Designing a minibinder against a Flavobacteriaceae GxxExxY protein

The binder covers a largely nonpolar surface of this GxxExxY protein, where a helix lies beside several strands, bordered by loops and charged side chains. The binder has 78 residues and reaches this surface with two helices. All structures and effects on binding are computed, not measured.

Target sequence: MDDLIYKDALEFEFNENNIHYEREKEYSVNYKNSILKHKFYADFIIHDKIILEIKTVECFNNSHYNQCLNYLKISGNKLAILVNFNLTSLEYKRIVDTKK

Starting binder: SLRLSPRQRRRIEYIAQFIIFVAEVMEEEDDDAEEVFDRLDDEFQRYLSRPDEEDPAELFRRLKGLVARARRRRRRRR

Each design makes substitutions in the baseline, the best binder so far, and is compared with it.

1. What happens to affinity when R11Q and M26L are introduced? Predicted affinity rises sharply, and this becomes the baseline. In the binder's first helix, Q11 gives up arginine's hydrogen bonds to the target's N86 and T88 backbone and rests against F85 and L90. Binder L26 keeps only target I50 among methionine's partners. Elsewhere, binder I15 reaches target Y92, and binder E29 pairs with target K49. Neither substitution can take sole credit.

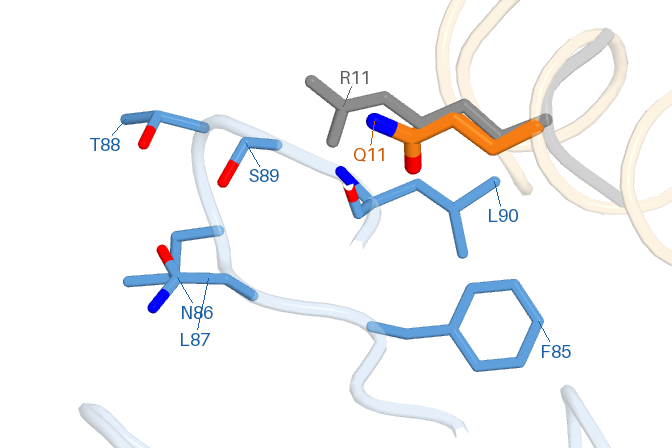
R11Q beside target F85 and L90, with the old side chain gray, the new one orange and target residues blue. Throughout, dashed lines are the polar contacts of just the one model drawn; only those that persist from model to model count as bonds in the text.

2. Weaker or stronger: the binder with Q11H and D41N? Neither, by prediction, so the baseline stays. H11 keeps the target's F85 and L90 and adds S89. In the second helix, binder N41 preserves aspartate's hydrogen bonds to target Y92, suggesting that these do not need a charge.

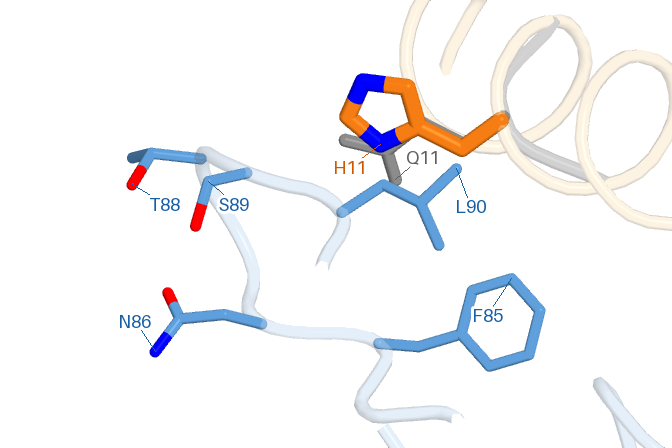
Q11H near target F85, S89 and L90.

3. How would I15L and Q17Y change engagement with the target? They greatly weaken modelled engagement. L15, in the first helix, gains target L10 but loses L90 and Y92. Binder Y17 forms a hydrogen bond to target N17, which glutamine only grazed. The lost nonpolar contacts may outweigh that gain, and the salt bridge to target K49 also disappears.

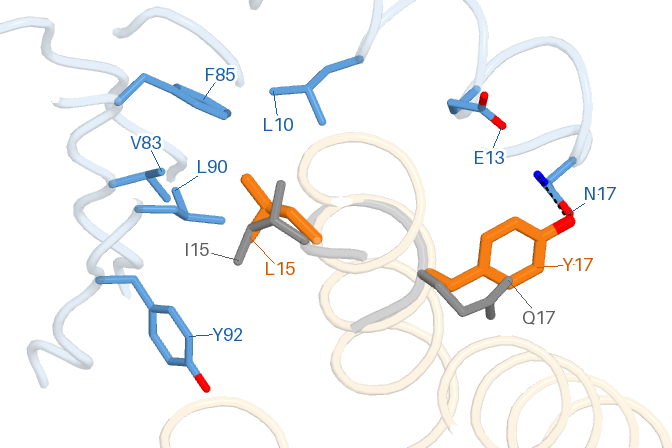
I15L and Q17Y with target L10, N17, L90 and Y92.

4. What happens to affinity with Q8R and F37L? Predicted affinity rises, and both substitutions join the baseline. Early in the first helix, R8 keeps the hydrogen bond to target Y6, meets F85, and bonds to the backbone of N86, L87 and S89. Arginine's reach and hydrogen-bond donors suit such a loop. Binder L37 largely withdraws from target L79 and R94, so R8 is the likelier contributor, though it is not tested alone.

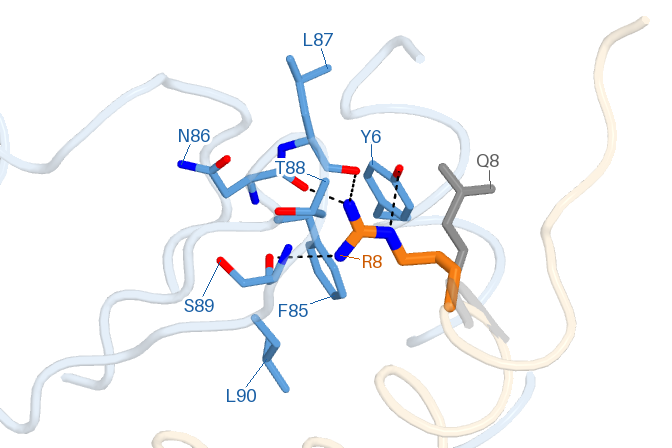
Q8R between target Y6 and the loop from N86 to S89.

5. Weaker or stronger: the binder with R3G and I15L? Weaker, in the prediction. Binder loop position 3 makes no lasting target contact either way. L15 adds the target's L10 and F85 but again loses Y92, suggesting that side-chain shape matters more than a wider spread of contacts.

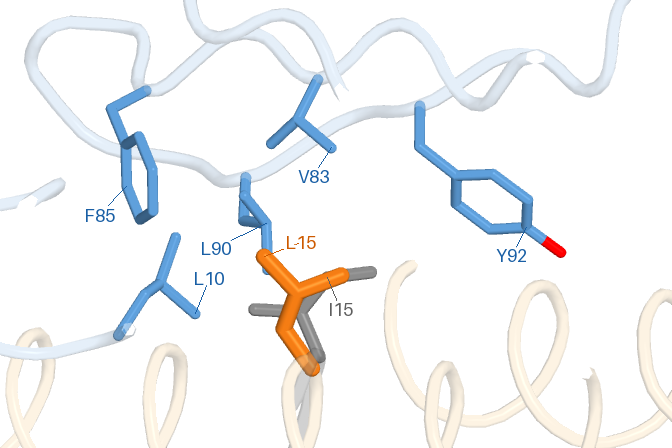
I15L among target L10, V83, F85, L90 and Y92.

6. How would R3G and Q17Y change engagement? They weaken computed engagement. G3 stays clear of the target, while Y17 leans on the target's N17 without a hydrogen bond. Binder V22 loses target I81, and binder Q45 loses its bond to the target's Y92 backbone. Contacts at the substituted positions do not explain the decline.

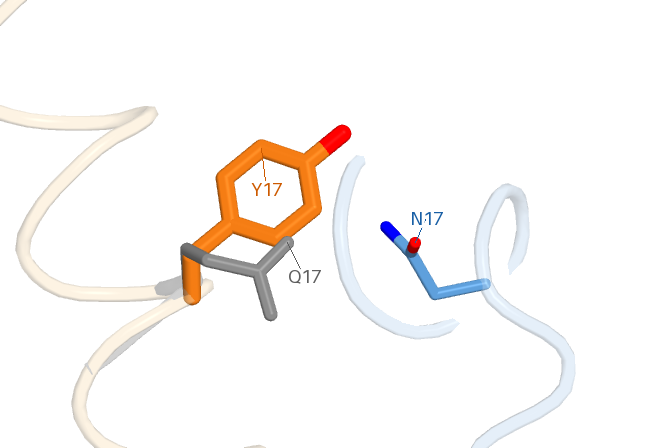
Q17Y beside target N17.

7. What happens to affinity with I12V and Q45D? Predicted affinity falls steeply. The smaller V12, in the first helix, keeps the target's A9, L10 and F85 but loses Y6. In the second helix, D45 loses steady target contact, including glutamine's hydrogen bond to the Y92 backbone. Aspartate is shorter and lacks an amide donor, which may account for that.

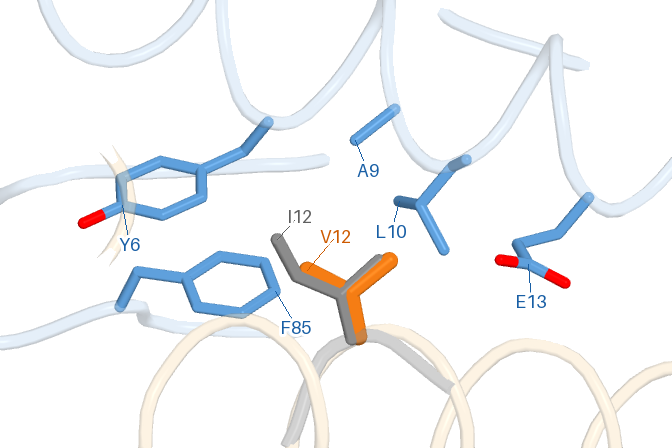
I12V facing target Y6, A9, L10 and F85.

8. Weaker or stronger: the binder with L4M and I15V? Much weaker, as modelled. Binder loop residue 4 switches from target I5 to Y6. V15 keeps the target's V83 and L90 but trades Y92 for L10. Valine shares isoleucine's branching, so branching alone seems insufficient here.

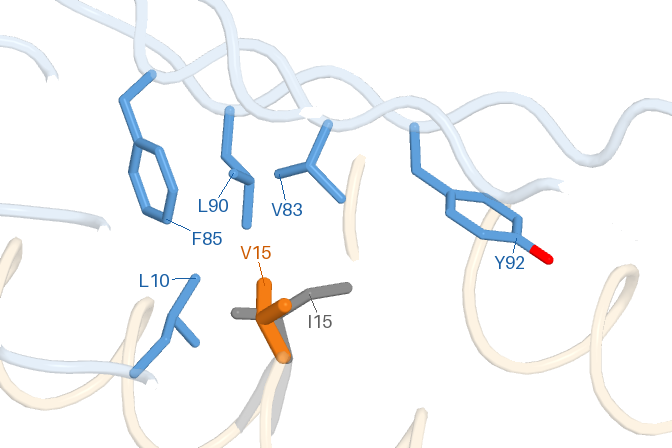
I15V with target L10, V83, L90 and Y92.

9. How would L4I and L48E change engagement? They weaken predicted engagement. I4 still touches target I5. In the second helix, however, E48 only skims target L90 and leaves Y92, both of which leucine covered. A carboxylate is probably a poor partner for this nonpolar patch.

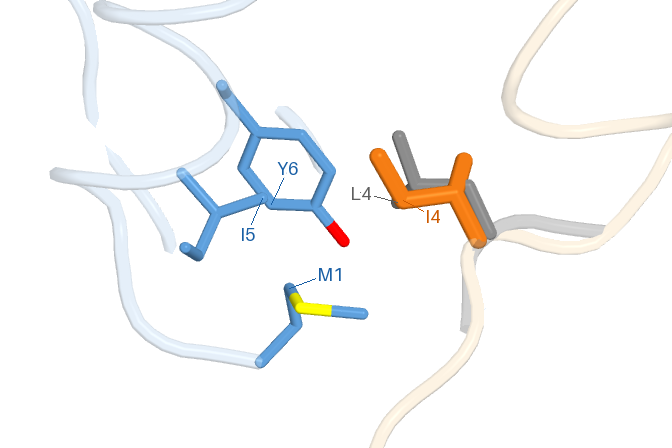
L4I near target M1, I5 and Y6.

10. What happens to affinity with I12V and Q17Y? Computed affinity falls. V12 again loses the target's Y6, and Y17 lies against the target's N17. The drop is milder than in design 7, hinting that Q45D costs something there, although the differing partner substitutions prevent a clean comparison.

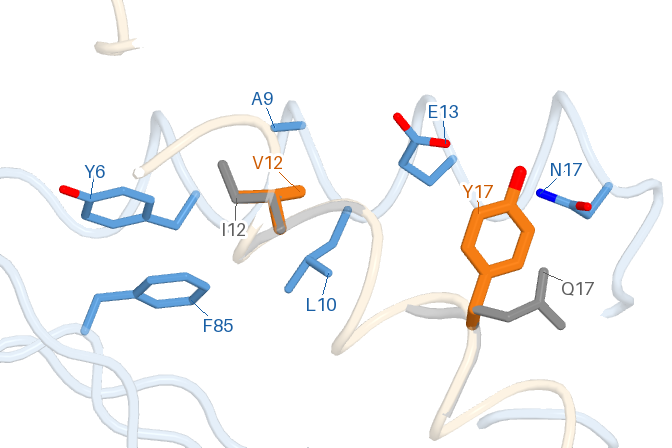
I12V and Q17Y with target Y6, A9, L10 and N17.

11. Weaker or stronger: the binder with R8Y and D38Y? Weaker, by prediction. Y8 touches only target L87, giving up arginine's hydrogen bonds. In the second helix, Y38 cannot form aspartate's salt bridge with target R94. Either polar loss could be responsible.

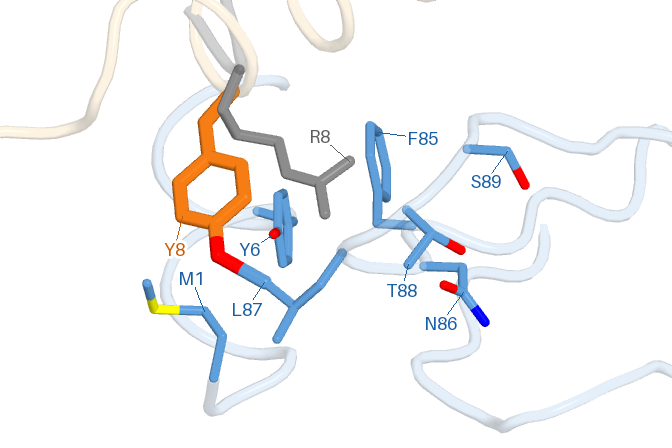
R8Y near target Y6 and L87.

12. How would I15R and A23T change engagement? They greatly weaken modelled engagement, and the binder shifts. R15 leaves the target's V83 and Y92 to hydrogen-bond with Y6 and the N86 backbone, while binder R8 loses target Y6 and F85. Binder T23 meets target I46 instead of H47. Placing a charge at the nonpolar position 15 plausibly drives the rearrangement.

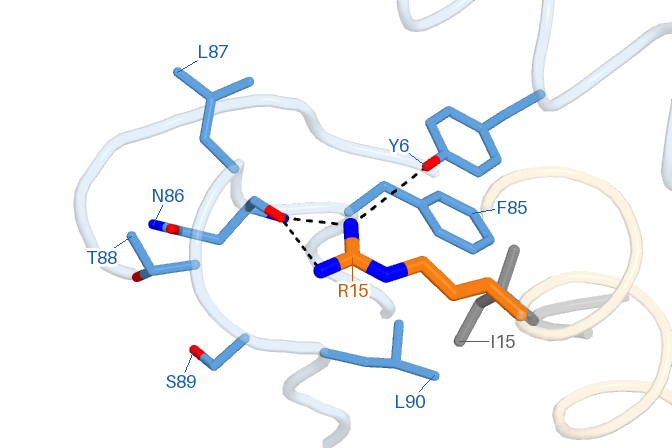
I15R near target Y6, F85 and N86, with the old binder laid onto the new pose.

13. What happens to affinity with R8W and D38H? Predicted affinity falls. W8 covers the same target residues as arginine, including Y6 and the N86 loop, but without the hydrogen bonds. H38 loses the salt bridge to target R94. As in design 11, aromatic rings seem not to make up for these polar interactions.

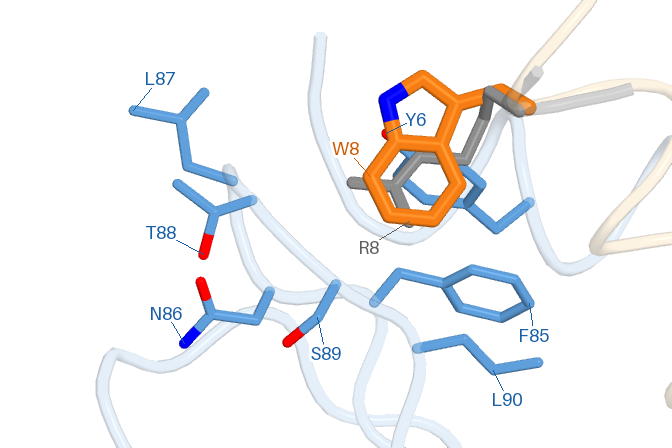
W8 replacing R8 beside target Y6, F85 and the loop from N86 to S89.

14. Weaker or stronger: the binder with I19V and E27Y? Much weaker, as computed. Midway along the first helix, V19 keeps the target's I46 and L52 but no longer reaches F14. Binder Y27 settles against target H47, which glutamate only brushed. An underfilled hydrophobic pocket at position 19 is a likely cause, and binder I15 also loses target Y92.

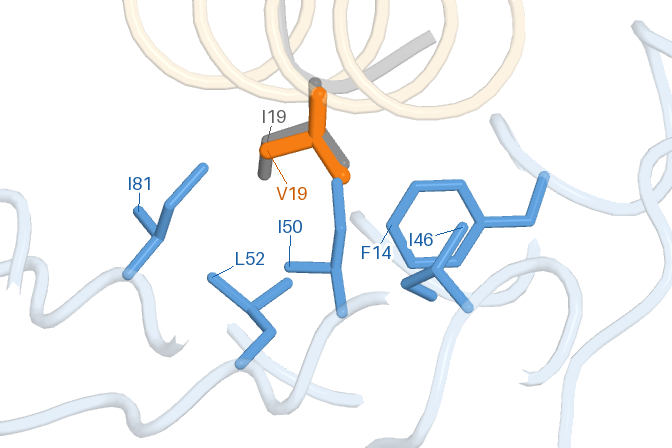
I19V among target F14, I46 and L52.

15. How would I19R and L37Y change engagement? They greatly weaken predicted engagement, leaving no reliable placement from which to read new contacts. Binder I19 sits among the target's F14, I46 and L52, where burying arginine should be costly. Y37 adds bulk near target L79 and R94 and may also contribute.

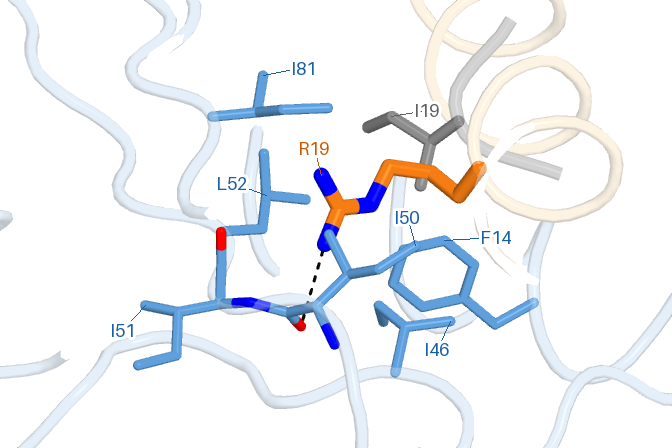
I19R with target F14, I46 and L52.

16. What happens to affinity with Q17L and L37F? Modelled affinity falls. L17, like glutamine, hardly meets the target's N17, while the restored F37 lies against target R94. Binder L26 loses target K49, and binder Q45 loses its bond to the target's Y92 backbone. The local contacts offer no clear explanation.

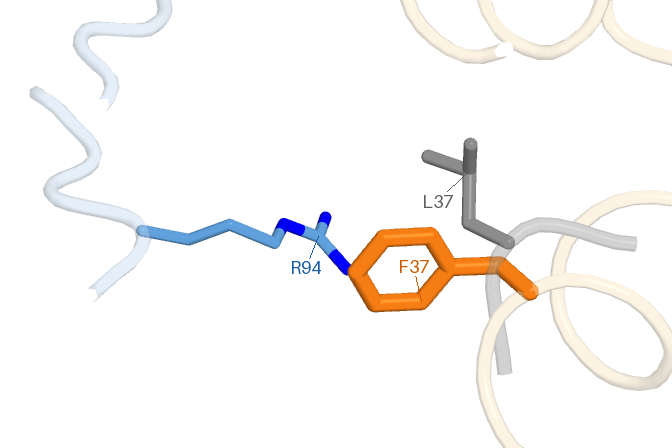
L37F beside target R94, with the old binder laid onto the new pose.

17. Weaker or stronger: the binder with R8Q and A16R? Neither, by prediction, and the baseline stays. Q8 keeps its hydrogen bond to target Y6 but loses those to the loop. Binder R16 forms a salt bridge with the target's E13 and touches F14 and N17. This gain may offset the loss at position 8.

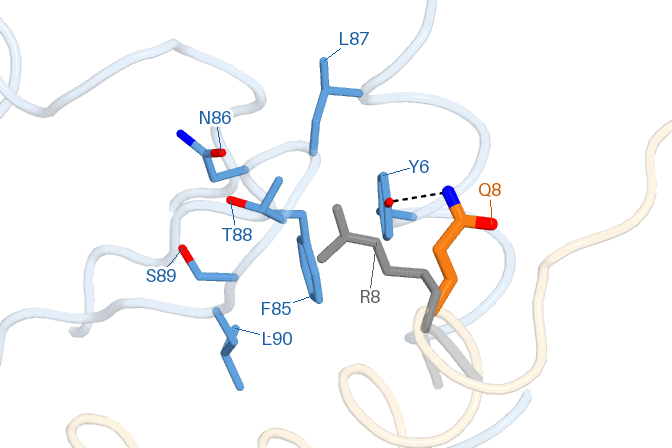
R8Q near target Y6 and the loop from N86 to S89.

The best binder overall is design 4, which carries Q8R, R11Q, M26L and F37L and is predicted to bind far better than the starting binder.

Final binder: SLRLSPRRRRQIEYIAQFIIFVAEVLEEEDDDAEEVLDRLDDEFQRYLSRPDEEDPAELFRRLKGLVARARRRRRRRR

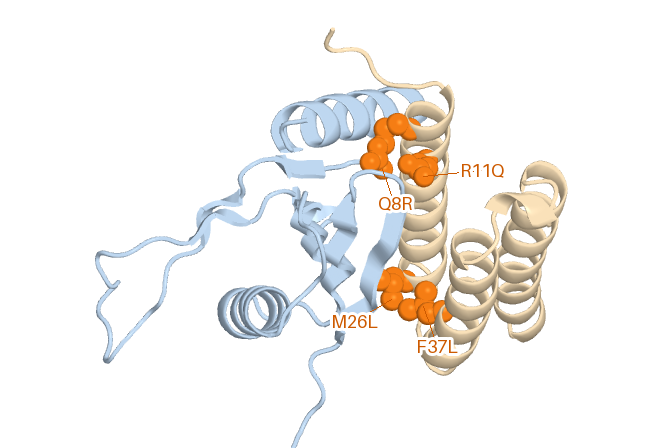
The final complex, with the target pale blue, the binder pale orange and side chains that differ from the start as orange spheres.

Because substitutions come in pairs, lessons about single positions are inferences. The predictions favor a hydrophobic core with isoleucine at binder positions 12, 15 and 19: I12 against the target's Y6, A9, L10 and F85, I15 against V83, L90 and Y92, and I19 against F14, I46 and L52. They also favor keeping target Y92 surrounded, with nonpolar binder F18, F44 and L48 beside it and hydrogen bonds from Q45 and from aspartate or asparagine at 41.

At the rim, the predictions favor binder R8 for the target's loop backbone and an acid at 38 for target R94. Glutamine or histidine appears to suit binder position 11, and arginine at 16 may be a useful partner for target E13. They disfavor shrinking or reshaping the core isoleucines, placing charges at 15, 19 or 48, shortening Q45 to aspartate, and putting aromatic rings at 8, 17 or 38.